A phenylalanine on a strand near the C-terminus marked this site, offering a binder both an aromatic ring and backbone for hydrogen bonding. The target was the autoproteolytic subunit of bacterial translesion error-prone DNA polymerase V. All structures and outcomes described here were computed, not measured.

Target sequence: MKLIPVTQQSPSQYPLFSQAVPAGFPSPADDYINEFIDLNEHLIKHPSATYFLRVTGSSMIDARIHEGDLVIVDSSLEAKEGDIVIATVDGDFTIKRLQLSPAPALLPMNSRMSPIYLKEGEELAIFGVVTFIVYKAL

Starting minibinder, 86 residues: EEIEVNFFLDENGTPHVNVNYYDEDAGKYLFAKIKLIDVSKDDVKKLDKDYEKYDNEVKIEDGRVYFYIDGELRGEVPKSLTMYYN

Structure prediction before any mutation:
């Protein structure tokens, strides 16, 4: 089974309400539909370099990323301090928060787990940067 | 030997290829993100769109992954910076 990016997509626009859904009392006077969204365009900036992955394990629960969640990963982005990344640990994929200062490390977002520090002169093997997390509410 | 390739430019305009290759010696798929050498950024879209028209090849030797287009070396990465999966 090969990792295959999103390389082909068709335009699909759907109505998007222009008003935020309030947490309190509703406002009946507002116009509710005056925009459109194409989720492929919204979520996928670089199709040839974008992948959809399932999360396994619990290393990112403090970032509200749970097992079974879908993450959208862009391999063309340069990873920065604090980004959530897909990286290698001993040749296996892992999802971690990137630390560059004070020293390079891959940080779990789970207080029960330990950082992975890189040895001096060792390069980070970053597959890509997580741009979106899709959480199924049901 | 089956290989899948996806060519792209990173944020700095640098050509790259993502390679998926079945490594028969390991019995696993290998994924590698490889910075391309001697590839013009203006050619990347064509390389990606028309990938079947080129002879894209991977060789794994001495702990390194080498990537070729039409017999010419176009990139390499240490095997330790690649990702195996099933």
């Amino acid at each position: 089974m090969k990792l295959i990016p999103v390389t082909q997509q068709s335009p699909s626009q759907y109505p998007l309400f222009s008003q935020a859904v309030p947490a309190g009392f509703p406002s009946p006077a507002d116009d509710y539909i005056n925009e459109f969204i194409d989720l492929n365009e919204h979520l996928i900036k670089h199709p040839s370099a974008t992948y959809f992955l399932r999360v396994t394990g619990s290393s990112m629960i403090d970032a509200r990323i749970h097992e079974g969640d879908l993450v959208i990963v862009d391999s063309s982005l340069e990873a920065k301090e604090g980004d959530i990344v897909i990286a290698t640990v001993d040749g296996d994929f892992t999802i971690k928060r990137l630390q560059l200062s004070p020293a390079p490390a891959l940080l779990p977002m789970n207080s029960r787990m330990s950082p992975i520090y890189l040895k001096e002169g060792e390069e980070l093997a970053i597959f890509g940067v997580v741009t979106f997390i899709v959480y199924k509410a049901l | 030997e089956e290989i899948e390739v996806n060519f792209f430019l990173d944020e700095n305009g640098t050509p790259h290829v993502n390679v998926n290759y079945y490594d028969e010696d390991a019995g696993k798929y290998l994924f590698a993100k490889i910075k391309l050498i001697d590839v013009s950024k203006d050619d990347v879209k064509k390389l990606d769109k028309d990938y079947e028209k080129y002879d894209n090849e991977v060789k794994i030797e001495d702990g390194r992954v080498y990537f070729y287009i039409d017999g010419e070396l176009r990139g390499e990465v240490p095997k330790s910076l690649t990702m195996y999966y099933n």

The binder met the target mainly through three strands and a C-terminal loop. The phenylalanine, target Phe127, lay against binder Phe31 and Met83, while its backbone was hydrogen-bonded to binder Lys33. All mutations below were made in the binder.

## Variant 1: positions 6 and 11

Asn6→Arg/Glu11→Gln changed a strand residue resting on target Pro5 and a loop residue bonded to the backbone of target Ser76 and Glu78. The variant ranked higher than the start, and both mutations were kept. Arg6 reached target Ser48 and the backbone of Pro47. Gln11 preserved the loop's hydrogen bonds without holding a negative charge beside target Glu78, so either added contact or reduced repulsion may have helped.

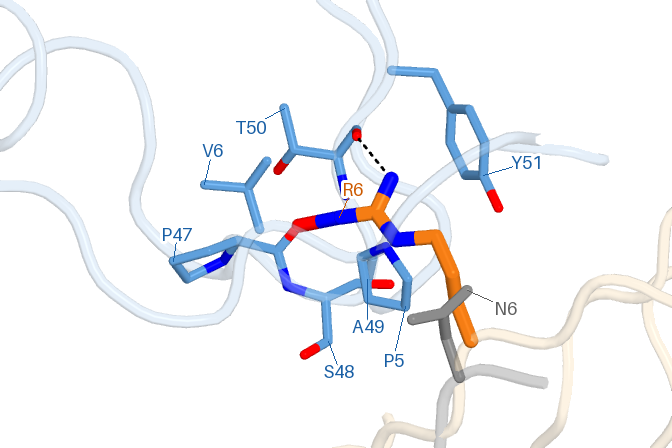
Asn6→Arg near target Pro5, Pro47 and Ser48, with the old side chain gray, the new one orange and target residues blue. Dashes in these pictures mark polar contacts in a single prediction; the description keeps to bonds found in a majority of the models.

## Variant 2: positions 31, 83 and 84

Before Phe31→Leu/Met83→Ala/Tyr84→Ala, the phenylalanine contacted target Tyr51 and Phe127, the methionine met target Thr88, Phe93 and Phe127, and the tyrosine grazed target Gly91. This combination ranked higher and became the best design so far. Leu31 added target Phe93 to its aromatic neighbors, Ala83 sat against target Thr88, Asp92 and Phe93, and Ala84 formed a backbone hydrogen bond with target Gly91. Smaller side chains may have let the loop settle closer.

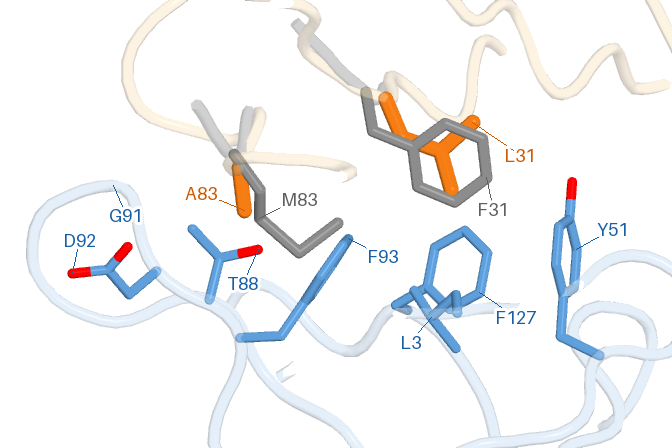
Met83→Ala and Phe31→Leu among target Tyr51, Thr88, Phe93 and Phe127.

## Variant 3: positions 6 and 31

Arg6→Glu/Leu31→Arg replaced an arginine bonded to the backbone of target Val6, Pro47 and Ser48, and the leucine among the target's aromatic rings. The result ranked far lower, with no reliable placement on the target. Glutamate cannot donate arginine's hydrogen bonds, and a charge is costly to bury among hydrophobic groups, so either mutation could have been responsible.

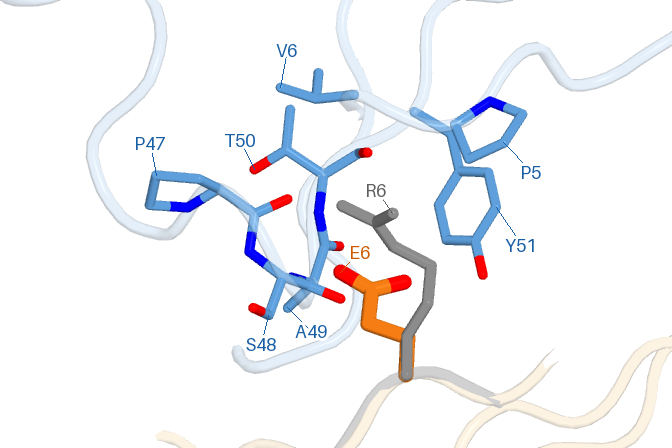
Arg6→Glu, overlaid on the earlier pose, near target Val6, Pro47 and Ser48.

## Variant 4: positions 9, 48 and 86

In Leu9→Ser/Asp48→Leu/Asn86→Trp, the aspartate had hydrogen-bonded to target Ser48, while the leucine and asparagine had only brushed target Ser76 and Lys2, respectively. It ranked lower. Leu48 still touched the serine but without the hydrogen bond, and Trp86 scarcely reached target Leu53. Binder Lys33 also lost its bond to target Ile126, suggesting that polar contacts were given up for little return.

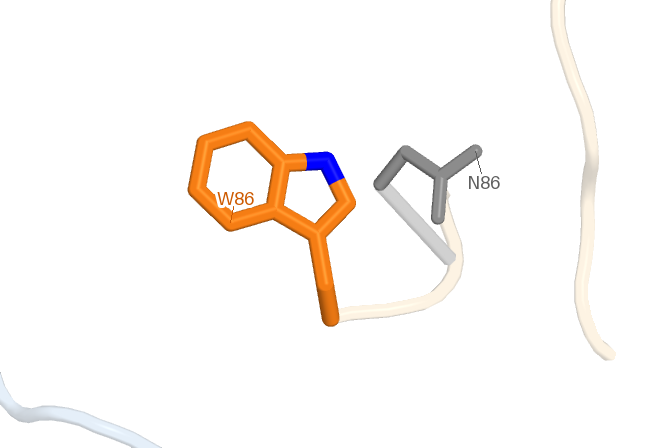
Asn86→Trp, with the old binder overlaid on the new pose and no target residue close enough to draw.

## Variant 5: positions 7, 9 and 33

Phe7→Val/Leu9→Phe/Lys33→Ala altered two residues in marginal contact with target Ser48 and Ser76, plus the lysine bonded to the backbone of target Ser75, Ile126 and Phe127. The variant ranked far lower, and its binding mode was uncertain. Alanine cannot bridge backbone carbonyls as lysine does, a plausible cause, although the other mutations could have disturbed the binder's first strand.

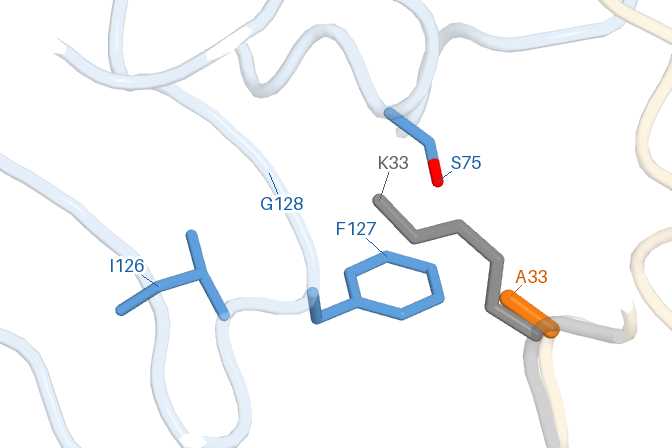
Lys33→Ala, overlaid on the earlier pose, near target Ser75, Ile126 and Phe127.

## Variant 6: positions 8, 33 and 85

Phe8→Tyr/Lys33→His/Tyr85→Arg changed the same lysine, a ring lying on target Ala49, Ser75 and Ser76, and a tyrosine touching target Leu3. Ranking far lower, it yielded no trustworthy complex. Histidine is shorter than lysine and usually neutral, so it probably served the target backbone poorly, though its effect was not isolated.

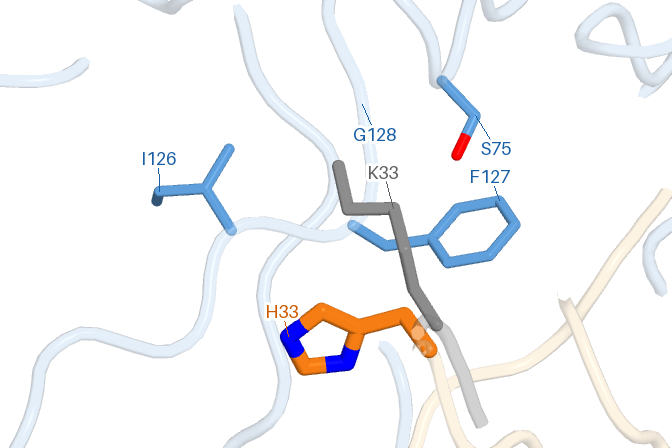
Lys33→His, overlaid on the earlier pose, beside target Ser75, Ile126 and Phe127.

## Variant 7: positions 33, 48 and 81

Lys33→Thr/Asp48→Gln/Leu81→Phe involved the bridging lysine, the aspartate bonded to target Ser48, and a leucine against target Glu123 and Ala125. This design ranked far lower and could not be positioned with confidence. Threonine can donate a hydrogen bond but likely lacked the reach, and the accompanying mutations may also have contributed.

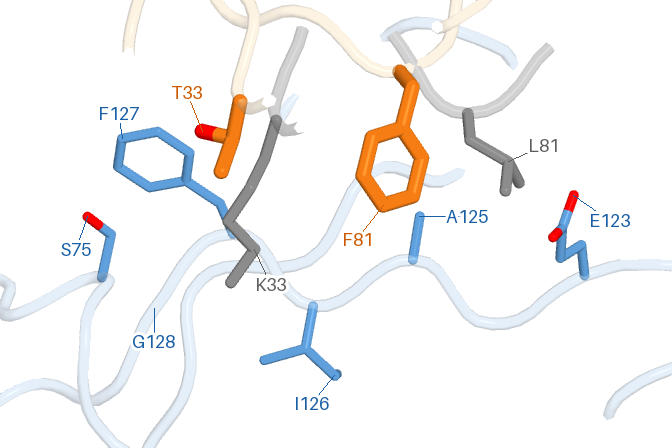
Leu81→Phe and Lys33→Thr with target Ser75, Glu123, Ala125 and Phe127.

## Variant 8: positions 9, 81 and 83

Leu9→Ser/Leu81→Arg/Ala83→Tyr replaced the leucine skimming target Ser76, the leucine on target Glu123 and Ala125, and the alanine on target Thr88, Asp92 and Phe93. It ranked lower, despite a new salt bridge from Arg81 to target Glu123. Tyr83 reached the backbone of target Met1 but left Thr88, and binder Lys33 lost its bond to target Ile126. The large ring may have fitted less well than alanine.

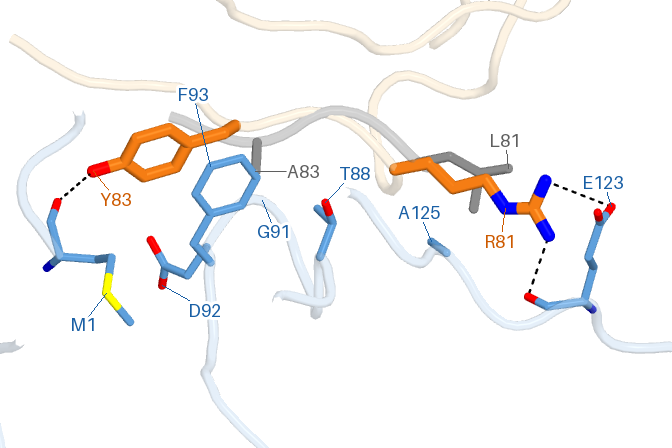
Ala83→Tyr and Leu81→Arg near target Met1, Thr88, Phe93 and Glu123.

## Variant 9: positions 10, 81 and 85

Before Asp10→Ser/Leu81→Gln/Tyr85→Trp, the aspartate touched target Ser76, the leucine target Glu123 and Ala125, and the tyrosine only target Leu3. The variant ranked higher, and all three mutations were carried forward.

Trp85 nestled among target Leu3, Leu53, Arg54, Ile86, Phe93, Thr94 and Ile95, bonding to the backbone of that arginine. An indole combines a broad nonpolar face with an NH donor, which probably suited this largely hydrophobic pocket. Gln81 also gained a backbone hydrogen bond to target Thr88, while Ser10 made little contact, so the credit could not go to tryptophan alone.

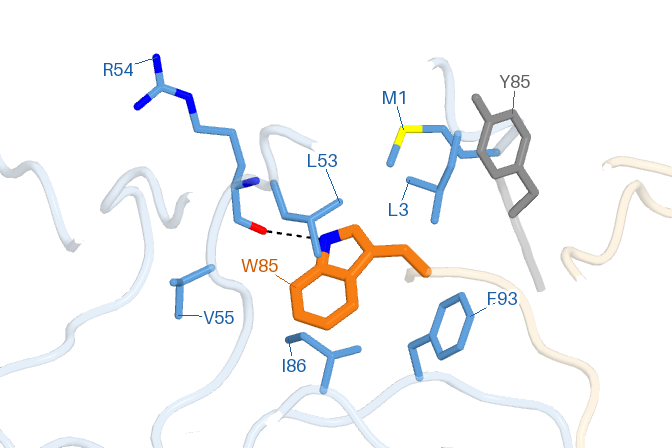
Tyr85→Trp, with the old binder overlaid on the new pose, among target Leu3, Leu53, Arg54, Ile86 and Phe93.

## Variant 10: positions 8, 33 and 82

Phe8→Gln/Lys33→Tyr/Thr82→His exchanged the ring on target Ala49, Ser75 and Ser76, the bridging lysine, and a threonine grazing target Thr88 and Gly91. No dependable pose emerged, and the design ranked far lower. A rigid, neutral tyrosine probably could not reproduce lysine's bonds, and losing the ring at position 8 may have added to the cost.

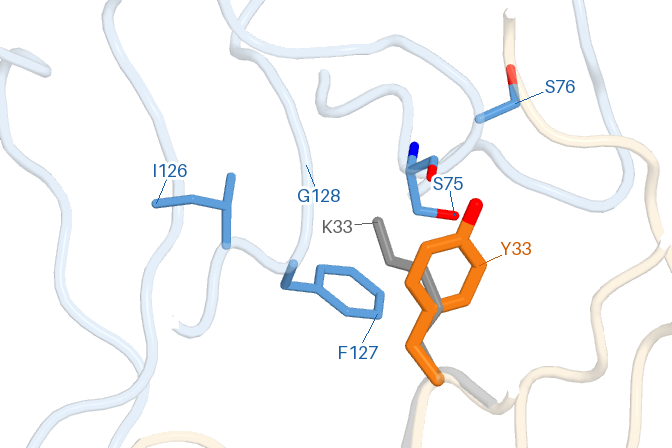
Lys33→Tyr, overlaid on the earlier pose, near target Ser75, Ile126 and Phe127.

## Variant 11: positions 4, 7 and 83

Glu4→Gln/Phe7→Leu/Ala83→Gln changed the salt-bridge partner of target Lys2, a ring just reaching target Ser48, and the alanine against target Thr88, Gly91, Asp92 and Phe93. It ranked far lower. Gln4 made no lasting contact, and Gln83 kept only target Asp92 and Phe93. Binder Gln81, Ala84 and Trp85 all lost hydrogen bonding, suggesting that the longer side chain at 83 displaced the loop.

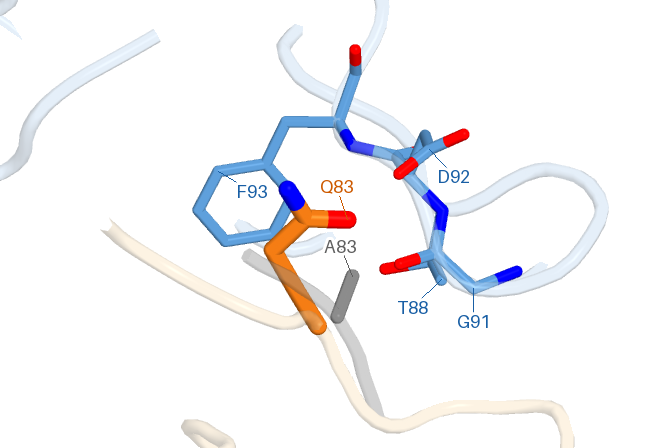
Ala83→Gln beside target Thr88, Gly91, Asp92 and Phe93.

## Variant 12: positions 18 and 86

In Asn18→Gln/Asn86→His, the first asparagine had hydrogen-bonded to target Tyr51 and Ser75 and touched Phe127, while the second had brushed target Thr56 and Asp92. The pair ranked far lower. Gln18 kept the same partners and His86 remained peripheral. Binder Lys28 lost its salt bridge to target Asp92, and binder Gln81 its bond to target Thr88, but the contacts did not clearly explain so large a drop.

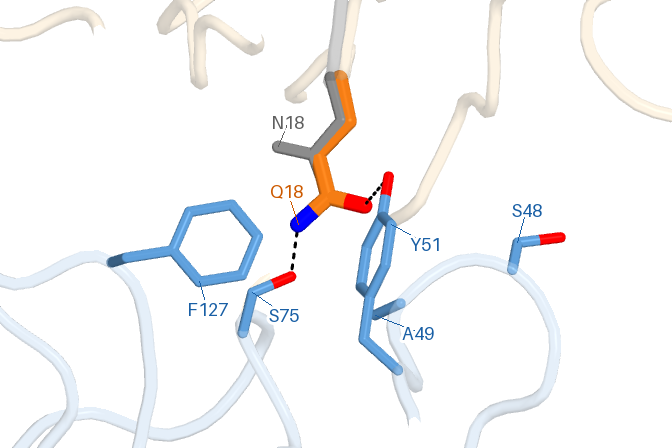
Asn18→Gln among target Tyr51, Ser75 and Phe127.

## Variant 13: positions 4, 29 and 83

Glu4→Trp/Tyr29→Asp/Ala83→Asn replaced two neighbors of target Lys2 and the alanine facing the target's Thr88 to Phe93 segment. This set ranked far lower. Trp4 and Asp29 both touched that lysine without forming a salt bridge, and Asn83 retained only target Phe93. Backbone bonds from binder Gln81 and Ala84 were lost again, consistent with crowding at position 83.

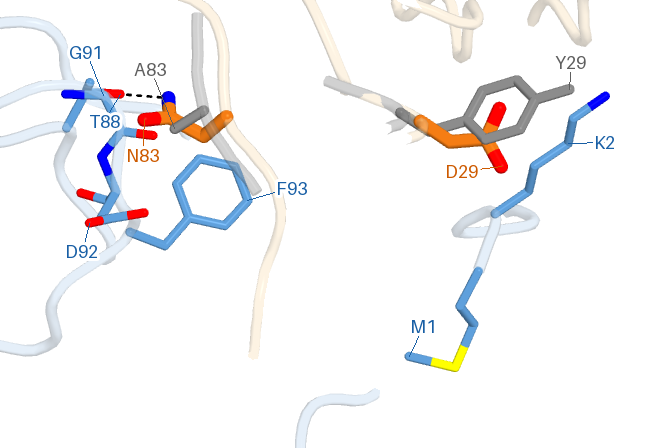
Ala83→Asn and Tyr29→Asp near target Met1, Lys2, Thr88 and Phe93.

## Variant 14: positions 6, 7 and 11

Before Arg6→Val/Phe7→Asn/Gln11→Ile, the arginine lay on target Pro5 and Ser48, the phenylalanine grazed that serine, and the glutamine bonded to the backbone of target Ser76 and Glu78. The variant ranked far lower. Val6 met target Pro5 and Tyr51, and Asn7 bonded to target Ser48, but Ile11 made no hydrogen bonds and binder Phe8 lost its packing. The first strand may have shifted unfavorably.

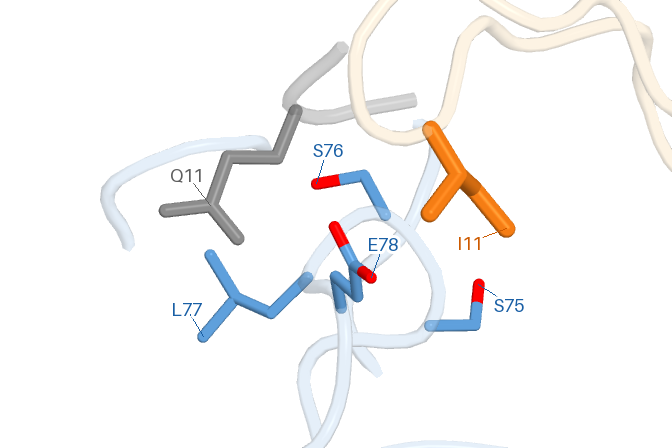
Gln11→Ile beside target Ser76, Leu77 and Glu78.

## Variant 15: positions 7 and 33

Phe7→Thr/Lys33→Val changed the ring at the edge of target Ser48 and the lysine linking target Ser75, Ile126 and Phe127. It ranked far lower, leaving the binder's placement unresolved. Valine's side chain offers no hydrogen bonds, a likely explanation, although a structural role for binder Phe7 remained possible.

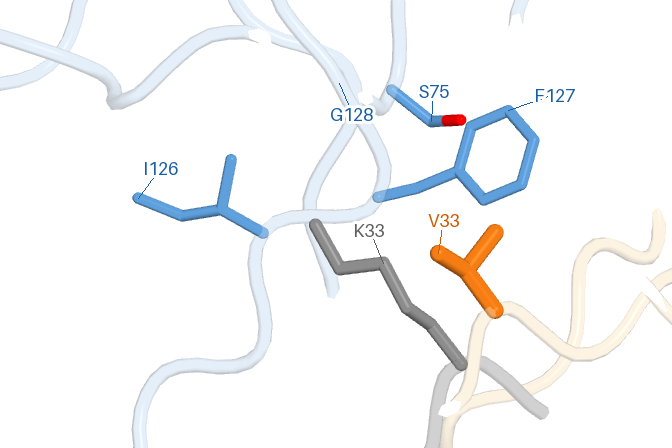
Lys33→Val, overlaid on the earlier pose, facing target Ser75, Ile126 and Phe127.

## Variant 16: positions 11, 81 and 84

Gln11→Arg/Gln81→Leu/Ala84→Val altered loop residues hydrogen-bonded to target Ser76 and Glu78, target Thr88, and target Gly91 and Phe93, respectively. The outcome was a far lower ranking. Leu81 preserved its contacts, but Arg11 lost target Glu78 and came near the positive target Lys80, while Val84 lost the backbone bond to target Phe93. Charge repulsion and a branched residue in a close-fitting loop may both have hurt.

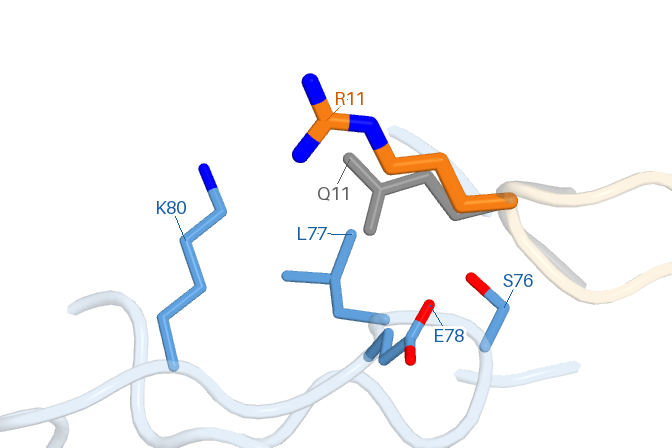
Gln11→Arg near target Ser76, Glu78 and Lys80.

## Variant 17: positions 11 and 20

Gln11→Tyr/Asn20→Ile replaced the glutamine along target Ser76 to Glu78 and an asparagine that touched target Lys2 and bonded to the backbone of Leu3. This variant ranked lower. Tyr11 kept the backbone pairing with target Ser76 but no longer bonded to Glu78, and Ile20 had no stable partner. Losing the amides' hydrogen bonds was a plausible cause.

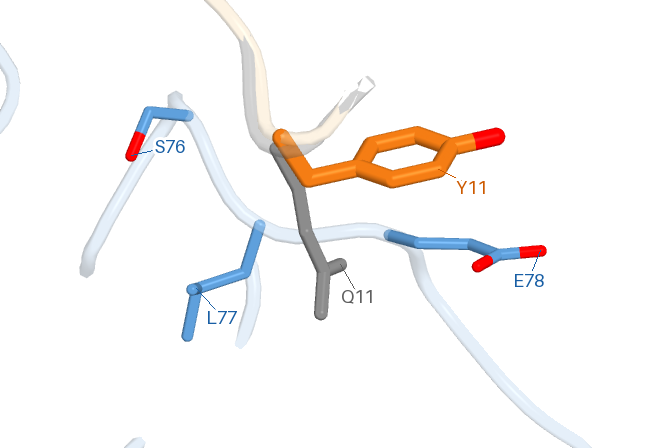
Gln11→Tyr alongside target Ser76, Leu77 and Glu78.

## Variant 18: positions 8, 20 and 29

Phe8→Tyr/Asn20→His/Tyr29→Arg changed the ring on target Ala49, Ser75 and Ser76, the asparagine on target Lys2 and Leu3, and the tyrosine on target Lys2. It ranked about the same and was not adopted. Tyr8 kept the ring's contacts and added target Ser48, while His20 and Arg29 made no persistent contact. Those losses were perhaps minor, or offset by gains that included binder Arg6 reaching target Thr50 and Tyr51.

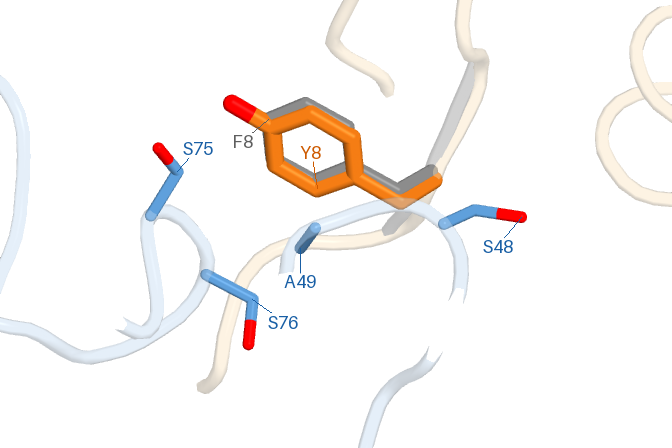
Phe8→Tyr against target Ser48, Ala49, Ser75 and Ser76.

## The final design and the target's preferences

Variant 9 was the best overall and ranked far higher than the start. It carried Asn6→Arg/Asp10→Ser/Glu11→Gln/Phe31→Leu/Leu81→Gln/Met83→Ala/Tyr84→Ala/Tyr85→Trp, and its interface was predicted with confidence.

Final sequence: EEIEVRFFLSQNGTPHVNVNYYDEDAGKYLLAKIKLIDVSKDDVKKLDKDYEKYDNEVKIEDGRVYFYIDGELRGEVPKSQTAAWN

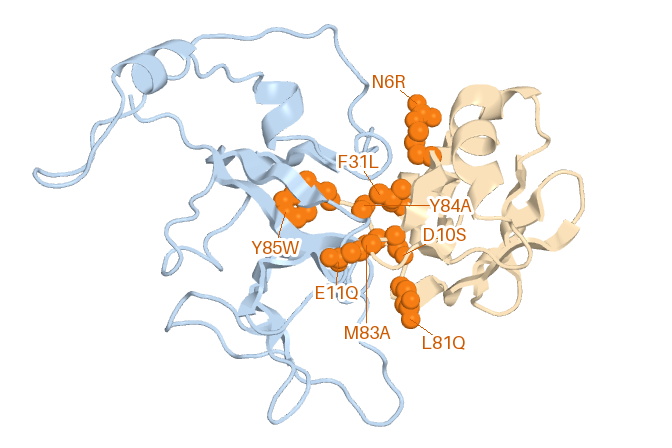
The whole final complex, with the target pale blue, the binder pale orange and side chains that differ from the start as orange spheres.

Because mutations always came in groups, preferences at single positions remained inferences. The predictions most consistently favored lysine at binder position 33, bridging the backbone of target Ser75, Ile126 and Phe127: every variant without it lost a reliable pose. Nearby, they favored leucine at 31 against the target's aromatic rings and asparagine at 18 bonding to target Tyr51 and Ser75. In the binder's C-terminal loop, they favored small residues at 83 and 84, leaving room for backbone pairing, and tryptophan at 85 in the hydrophobic pocket. Along the first strand and the following loop, they favored glutamate at 4 opposite target Lys2, arginine at 6, an aromatic ring at 8 and neutral glutamine at 11.

The predictions argued against replacing binder Lys33, placing a charge at 31, enlarging 83 or 84, or putting either charge at 11, near target Glu78 and Lys80. Overall, they favored a binder that combined hydrophobic packing with hydrogen bonds to the target's exposed backbone.